The target was 4a-hydroxytetrahydrobiopterin dehydratase from Actinocrinis sp.: MAERAPLDHRTVEHLLGSLEGWTREGDTIRRVYQADDFPGAIHLVNVVAVLAEQARHHPDIDIRWRTLTFTLSTHDAGDKVTMADIRLAEQINDAISTQPAAR

The starting binder was an antibody Fv: VH: QVQLQQSGPELVKPGVSVKISCKASGYTSKLSRIYWVKQRPGQGLEWIGWINAHLGTLKYNEKFKGKATLTADTSSSTASMQLSSLTSEDSAVYFCAREYKQNMAYWGQGTSVTVSS VL: DIVLTQSPASLAVSLGQRATISCRASESDSYIFFVVINWYQQKPGQPPKLLIYRDIILASGIPARFSGSGSRTDFTLTINPVEADDVATYYCQQYSYGRITFGSGTKLEIK

In silico complex, binder last:
């Protein structure tokens, strides 16, 4: 089981220093990513779905054309950020970084 | 400029353990994983694993689980790899490398480990 | 796991000519997972040196005669023109969702 103890905001901000593109939004962490096109955005969503199922921890995903917003918090930790959210954010960044370079 | 300095060569007997260190210097505020890579004499490169001390995360190549143990100390900017139960298959040069944009842009000089009877 | 197959294993090229090195990633179960290819140069007794990352991006300080191309499973490093200082072994390396694999290497020599 991923660790689900709530983190205070100061700890979250410190950890975000190693999570490119992620910001704290209240009791969540959030990353916005714009893909090159809509099929690329949907492809990334499918990859993240596999990663989330393997982690047994899931983001909220907002899809607006080719712009994705990933939002993470831990429901059974009072909707606060936990290490489960931090680890999945790192995996989502790995997925983003494995997208082909824009031409 | 980032520099990685590795510990010196090791000549050891089979069955013991060895610990290789990798000390980072220079500016490194934003990242990053330290990767460990094995290279047997005259052969190619093989990924062992990586550690991110800032996040407390790590990942191993399955081939090296049980063989390699990665640790890091952010206060000394030092990553370490312990190799256990050494055999002749473990004789190699071991590199540490620091991540930049999902690549290994900054490499240590390598640590030679020789396991002999 | 993804397997990287480099070809050729060795290559002899005249000075001033073009060298082309291929790297193919296996198709495993990764039809939805991309790979990103980095390229390294290694001379004897030295650590590898990064040449190209994310398939096509030239690393800092690397001459423009090095270029990367390809996509999906088939990737190429091109050296044009080849110079004497390019005698080395070249490795492709995939990055895929936190996992790393290296190709078997290609030795480049001047003929």
């Amino acid at each position: 089981m991923a660790e689900r103890a709530p983190l205070d905001h100061r700890t979250v901000e410190h950890l975000l220093g190693s999570l490119e593109g992620w910001t704290r939004e209240g009791d969540t962490i959030r990353r916005v990513y714009q893909a090159d096109d809509f099929p690329g955005a949907i492809h990334l969503v499918n990859v993240v779905a596999v990663l989330a199922e393997q982690a047994r921890h899931h983001p909220d995903i907002d899809i607006r054309w080719r712009t994705l917003t990933f939002t993470l918090s831990t429901h059974d930790a009072g909707d606060k950020v936990t290490m489960a959210d931090i680890r999945l954010a790192e995996q989502i960044n790995d997925a983003i970084s494995t997208q082909p370079a824009a031409r | 400029q980032v520099q990685l300095q590795q510990s010196g060569p090791e000549l050891v007997k089979p069955g013991v353990s060895v610990k290789i260190s990798c000390k980072a210097s220079g500016y490194t505020s934003k990242l990053s994983r330290i990767y460990w890579v094995k290279q047997r004499p005259g052969q190619g490169l093989e990924w062992i694993g990586w550690i991110n001390a800032h996040l407390g995360t790590l990942k191993y190549n399955e081939k090296f689980k049980g063989k390699a143990t990665l640790t890091a100390d952010t206060s000394s900017s030092t990553a370490s790899m312990q190799l256990s139960s050494l055999t002749s298959e473990d004789s190699a040069v071991y590199f540490c490398a620091r991540e930049y944009k999902q690549n290994m842009a900054y490499w240590g000089q390598g640590t030679s480990v020789t396991v002999s009877s | 796991d993804i397997v990287l197959t480099q070809s050729p294993a060795s290559l002899a090229v005249s000075l001033g000519q073009r060298a082309t090195i291929s790297c193919r990633a296996s198709e495993s179960d990764s039809y939805i997972f991309f790979v990103v290819i980095n390229w390294y140069q290694q001379k004897p007794g030295q650590p590898p040196k990064l040449l190209i990352y994310r398939d096509i991006i030239l690393a800092s300080g690397i001459p423009a005669r090095f270029s990367g191309s390809g996509s999906r499973t088939d990737f190429t490093l091109t050296i044009n023109p080849v110079e004497a200082d390019d005698v080395a072994t070249y490795y492709c390396q995939q990055y895929s969702y936190g996992r790393i694999t290296f190709g078997s290497g290609t030795k480049l020599e001047i003929k």

Numbering runs sequentially along each chain. Binder residues are labelled heavy or light, and all others are the target's. Every structure and binding outcome here was computed, not measured.

The site was mostly helical. The heavy chain covered L15, S18 and L19 and reached the acidic pair E90 and D94, both salt-bridged by heavy R33. The light chain lay against H43, V47 and V50 and followed the target's C-terminal stretch from T98 to R103. Each mutant was compared with the parent sequence, meaning the best design up to that point.

The first mutant, carrying heavy T57W and light G98P, was computed to bind less well than the parent sequence. In CDR-H2, heavy T57 had hydrogen-bonded to E90. Tryptophan gave up that bond while spreading onto M83 and I86. The proline, in CDR-L3, lost glycine's marginal contact with D94 and would also stiffen the loop. Either substitution could have been responsible.

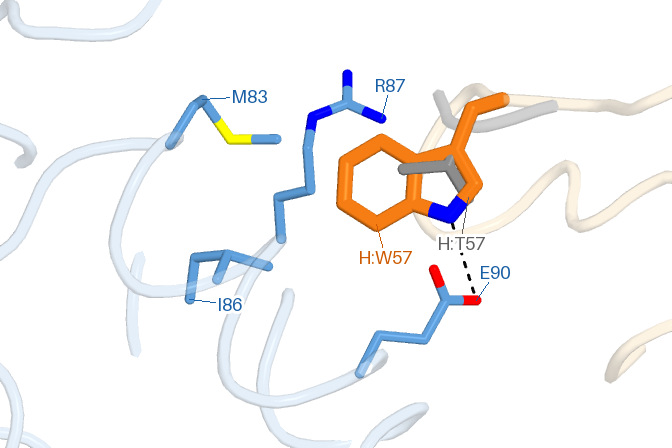
Heavy T57W is shown with the old side chain gray, the new one orange, and target M83, I86, R87 and E90 blue. Here and below, any dashes link polar atoms that lie close in one sampled model; the discussion ignores those that don't recur across predictions.

With heavy Q102G, light F33M and light Y95T in place, predicted binding was about the same, and the parent sequence stayed. The glycine lost a hydrogen bond to S97, the methionine lost packing against V47 and V50, and the threonine lost a hydrogen bond to D94. Other residues may have compensated, since light Y31 moved onto V50 and heavy N52 bonded to E90.

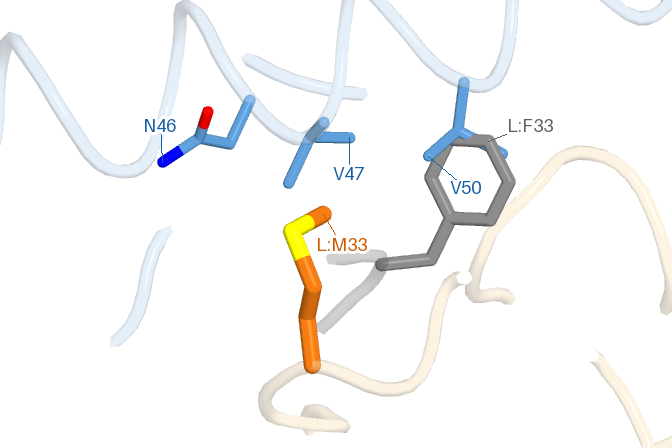
Light F33M is shown near N46, V47 and V50, with the old binder laid onto the new pose.

When the binder carried heavy R33Y and light I32Q, its predicted affinity fell sharply. In CDR-H1, heavy R33 had paired with both E90 and D94, while light I32 had bonded to H43 through its backbone. The mutant could not be placed reliably, so its contacts were unknown. Removing a positive charge from two carboxylates was a plausible cause, though not one tested alone.

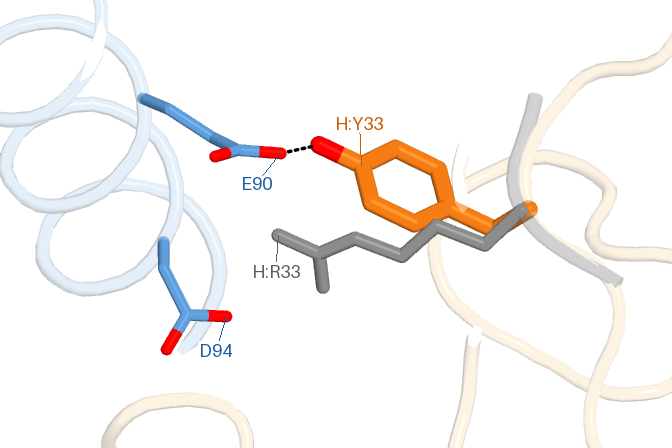
Heavy R33Y is shown with E90 and D94.

The mutant with heavy T57K and light Y97R was expected to bind less tightly than the parent sequence. Lysine formed a salt bridge with E90 in place of threonine's hydrogen bond and packing. Arginine only grazed D94, whereas the tyrosine had lain against V47, A95 and T98. Adding positive charge near the acidic pair was evidently not enough.

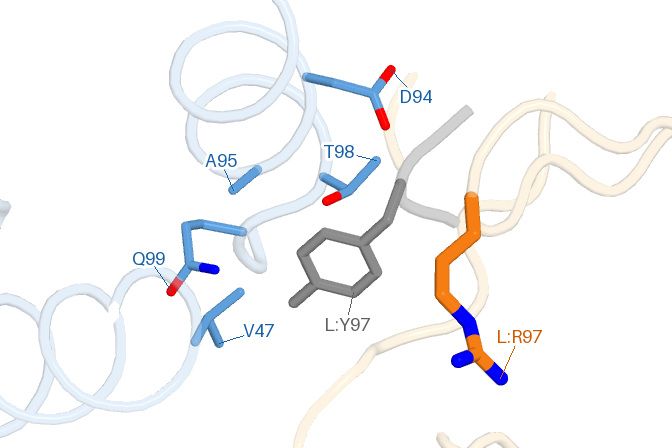
Light Y97R is shown with V47, D94, A95 and T98.

Once the binder took on heavy H54I, its modelled engagement improved, and this mutant became the parent sequence. The CDR-H2 histidine had rested against H14 and S18 and hydrogen-bonded to the H14 backbone. Isoleucine kept the packing without the bond. An aliphatic side chain may have suited this spot because it costs less to strip of water than a polar ring.

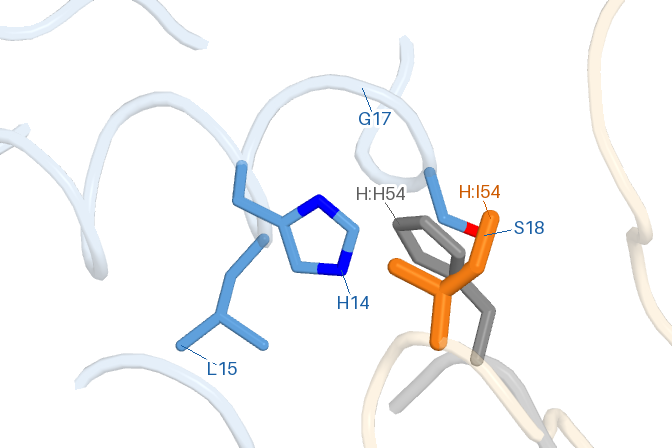
Heavy H54I is shown beside H14, L15, G17 and S18.

Setting heavy L55Y, heavy Q102N and light Y97H against the parent sequence gave the predicted advantage to the parent. Heavy L55 had nestled among L15, S18, L19 and E90. Tyrosine added hydrogen bonds to the backbone there, but nearby heavy W50 and heavy I54 lost contacts, perhaps through crowding. The asparagine bonded to D94 instead of S97, and the histidine left V47, A95 and T98 to bond with Q54.

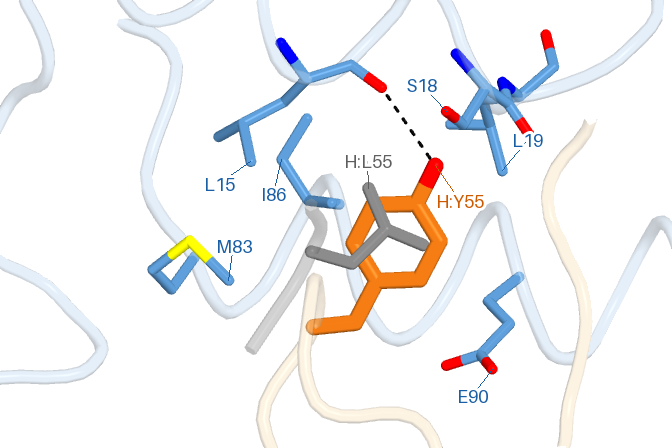
Heavy L55Y is shown among L15, S18, L19, I86 and E90.

Computationally, the binder carrying heavy R33N, heavy L55K and light D55E bound far worse than the parent sequence. No dependable structure emerged. The substitutions removed the arginine bridging E90 and D94, put a charge where leucine had met L15 and L19, and lengthened the acid paired with R103. Their effects could not be separated, but replacing heavy R33 again coincided with a large loss.

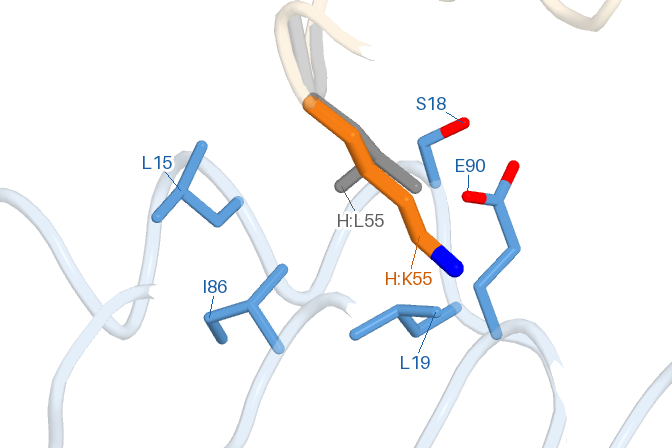
Heavy L55K, laid onto the earlier design's pose, is shown with L15, S18, L19 and E90.

With heavy L55H and light Y97N in place, predicted binding was much weaker. Histidine only brushed the patch that leucine had filled, and asparagine traded tyrosine's packing for faint contact with L51 and Q54. All three replacements of heavy L55 had been more polar and had appeared in losing mutants, suggesting a preference for leucine's compact hydrocarbon.

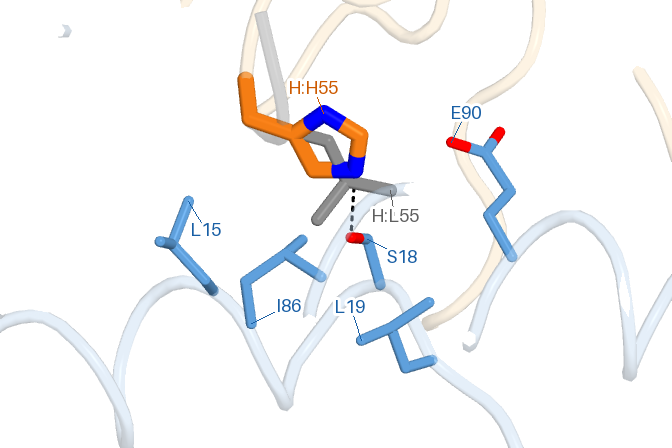
Heavy L55H is shown with L15, S18, L19, I86 and E90.

When the binder carried light V36T and light Y95K, its predicted affinity rose, and both substitutions were kept. In CDR-L1, threonine sat against T98 as the similarly shaped valine had. In CDR-L3, lysine retained contact with S97 but lost tyrosine's hydrogen bond to D94. These contacts did not explain the gain, although a positive charge near D94 may have helped.

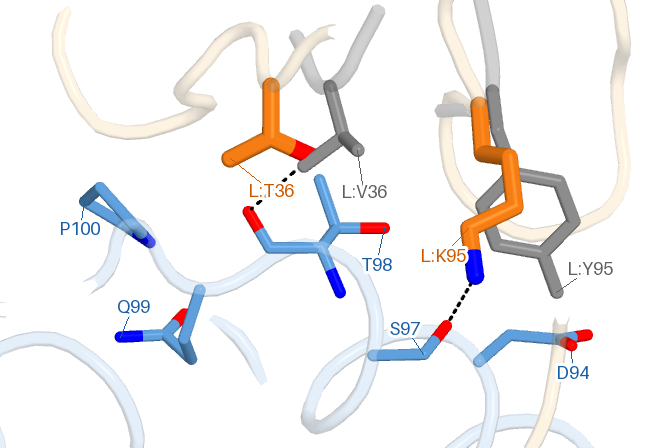
Light V36T and light Y95K are shown with D94, S97, T98 and P100.

The mutant with heavy K30T, light T36D and light Y97D was expected to bind less tightly than the new parent sequence. Shortening heavy K30 removed its contact with G17. Light D36 still met T98, while light D97 left the tyrosine's site and merely skimmed L51 and Q91. Two added carboxylates may have been costly to bury against an already acidic helix.

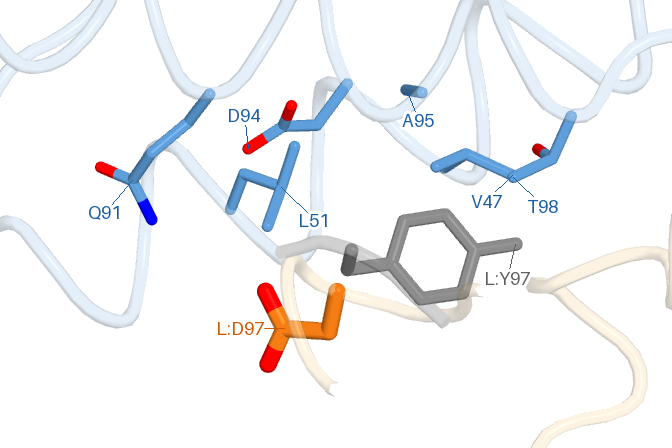
Light Y97D is shown with V47, L51, Q91, A95 and T98.

When the binder took on light R54W alone, its modelled engagement was impaired. This CDR-L2 arginine had hydrogen-bonded to the backbone of both Q99 and P100. Tryptophan kept the Q99 bond and the packing against A101 but lost the P100 bond, and other light-chain contacts loosened. Arginine's flexibility and several donors probably fitted this run of carbonyls better.

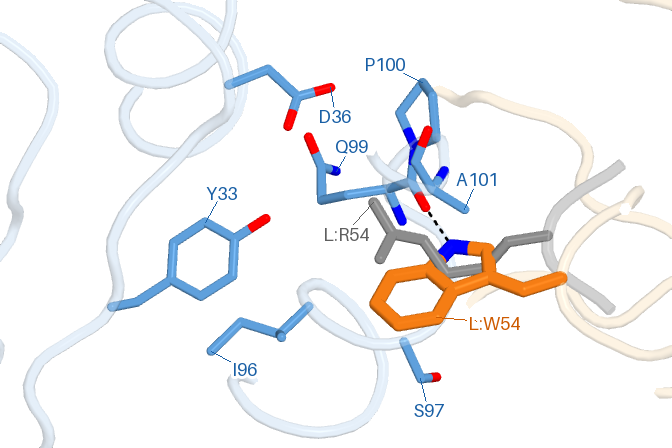
Light R54W is shown with S97, Q99, P100 and A101.

Heavy S32G against the parent sequence was a predicted tie, so the serine stayed. Both residues made only glancing contact with S18, which suggested that this CDR-H1 side chain contributed little.

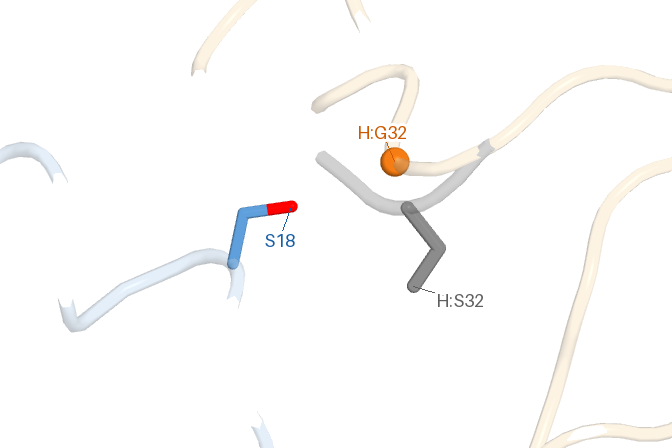
Heavy S32G is shown near S18.

Computationally, the binder carrying heavy S32G, light F34I and light Y97Q compared favorably with the parent sequence, and all three were carried forward. Glycine remained peripheral, isoleucine kept H43 but released P100, and glutamine left V47, A95 and T98 for a faint contact with Q54. Meanwhile light F33 gained L51, and light K95 settled against D94 in a salt bridge. The benefit may therefore have come from better seating of neighboring residues.

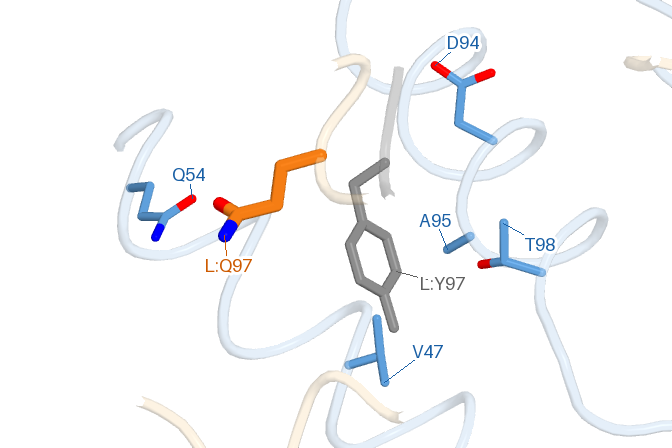
Light Y97Q is shown with V47, Q54, A95 and T98.

With light T36D as the only substitution, the binder was predicted to bind worse. Threonine had by now been hydrogen-bonding to the T98 backbone and touching T98 and P100. Aspartate kept only the T98 packing, and light K95 lost packing too. A carboxylate cannot donate a hydrogen bond as a hydroxyl can, and its charge was probably unwelcome where neutral valine had been tolerated.

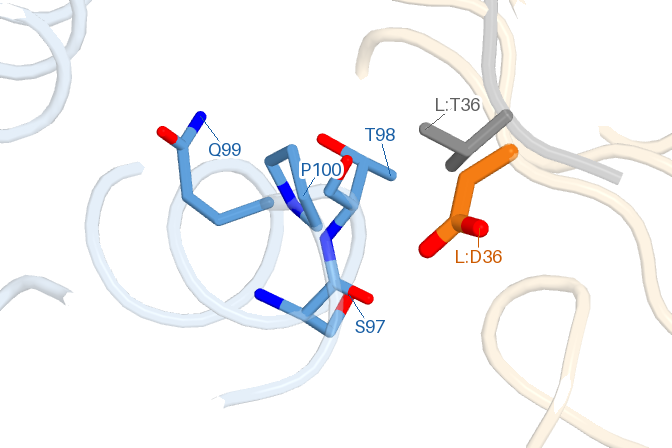
Light T36D is shown with S97, T98, Q99 and P100.

When the binder carried heavy Q102H, its predicted affinity held steady, and the substitution was not kept. Histidine preserved the CDR-H3 glutamine's hydrogen bond to E20 and its contact with S97. Extra packing against E20 and N93 brought no evident benefit.

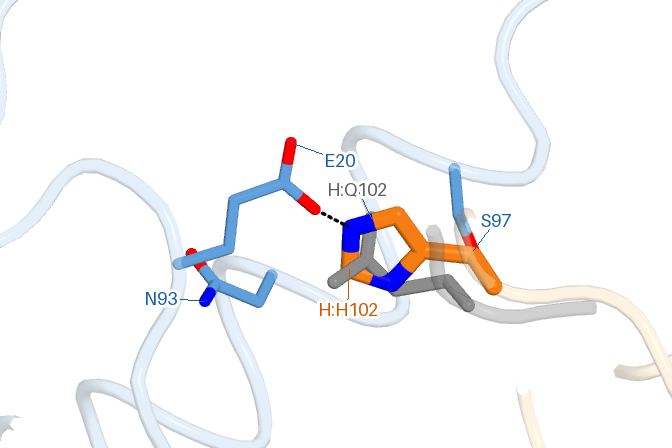
Heavy Q102H is shown with E20, N93 and S97.

The mutant with heavy I54H and light K95Y, two returns to starting residues, was expected to bind less tightly than the parent sequence. Histidine scarcely reached S18, where isoleucine had packed, and heavy N52 lost its bond to that serine. Tyrosine replaced lysine's salt bridge to D94 with a hydrogen bond and dropped the bond to S97. Either loss could have mattered.

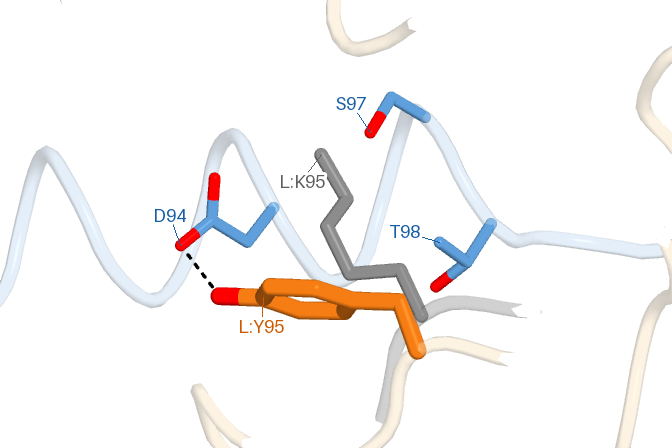
Light K95Y is shown with D94, S97 and T98.

When the binder took on heavy Q102N, light K95Q and light G98L, its modelled engagement was preserved, and the parent sequence stood. D94 lost its salt bridges to light K95 and heavy R33 but received hydrogen bonds from all three new residues, the leucine's through its backbone. Leucine also lay against E90, Q91 and D94. Together these neutral contacts may have made up for the lost charge pairs.

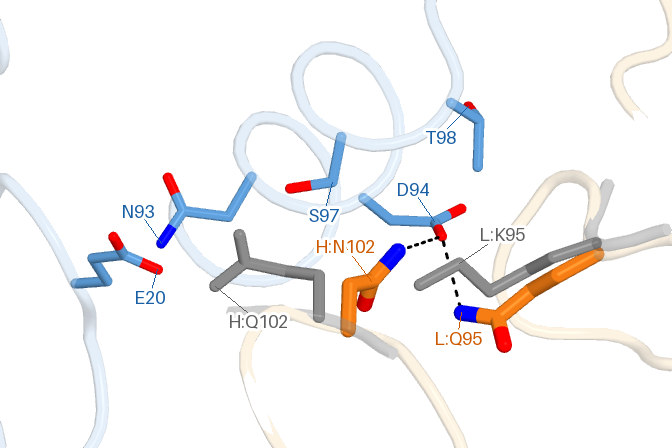
Heavy Q102N and light K95Q are shown with E20, D94, S97 and T98.

Comparing heavy I54H plus light Q97Y with the parent sequence gave the predicted advantage to the parent. Histidine again sat loosely by S18. Tyrosine regained V47 and A95, but light F33 lost L51 and light K95 lost its packing against D94. The ring may have made its contacts at its neighbors' expense, although the histidine alone could have explained the result.

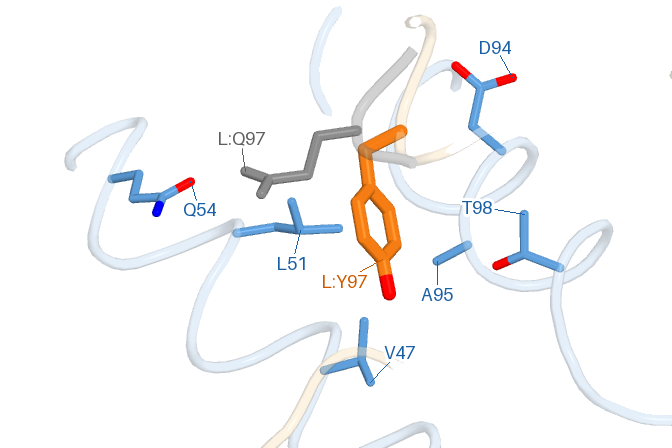
Light Q97Y is shown with V47, L51, Q54, D94 and A95.

The best design carried heavy S32G, heavy H54I, light F34I, light V36T, light Y95K and light Y97Q. Its interface was modelled with confidence, and it was predicted to bind far better than the starting binder: VH: QVQLQQSGPELVKPGVSVKISCKASGYTSKLGRIYWVKQRPGQGLEWIGWINAILGTLKYNEKFKGKATLTADTSSSTASMQLSSLTSEDSAVYFCAREYKQNMAYWGQGTSVTVSS VL: DIVLTQSPASLAVSLGQRATISCRASESDSYIFIVTINWYQQKPGQPPKLLIYRDIILASGIPARFSGSGSRTDFTLTINPVEADDVATYYCQQKSQGRITFGSGTKLEIK

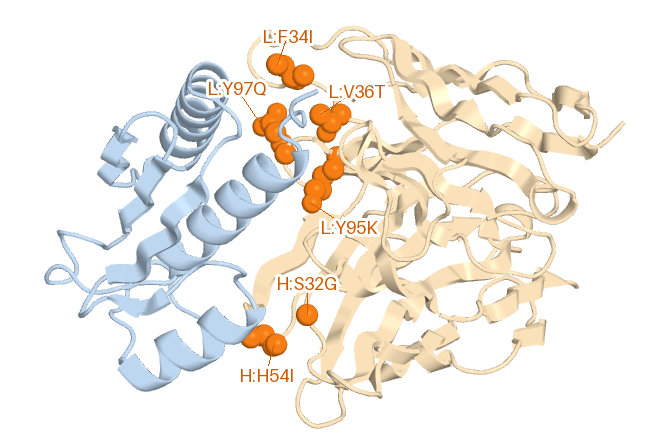
The whole final complex is shown with the target pale blue, the binder pale orange, and side chains that differ from the start as orange spheres.

The predictions favored a binder that met E90 and D94 with positive charges and hydrogen-bond donors, here heavy R33, light K95 and heavy T57, although a neutral network around D94 did about as well. They favored aliphatic side chains at heavy 54 and heavy 55, against the patch formed by L15, S18 and L19. Along the C-terminal stretch, they preferred a small neutral residue at light 36 and arginine at light 54 to bond with the backbone. Light F33 covered V47, V50 and L51, while heavy 32 and heavy 102 tolerated change.

The clearest things to avoid were aspartate at light 36, tryptophan at light 54 and histidine at heavy 54. Combined mutants also argued against removing heavy R33, making heavy L55 polar or enlarging heavy T57. At light 97, glutamine was the only replacement found in an improved mutant, and it hardly touched the target, so the predictions there seemed to favor leaving room for the neighboring residues.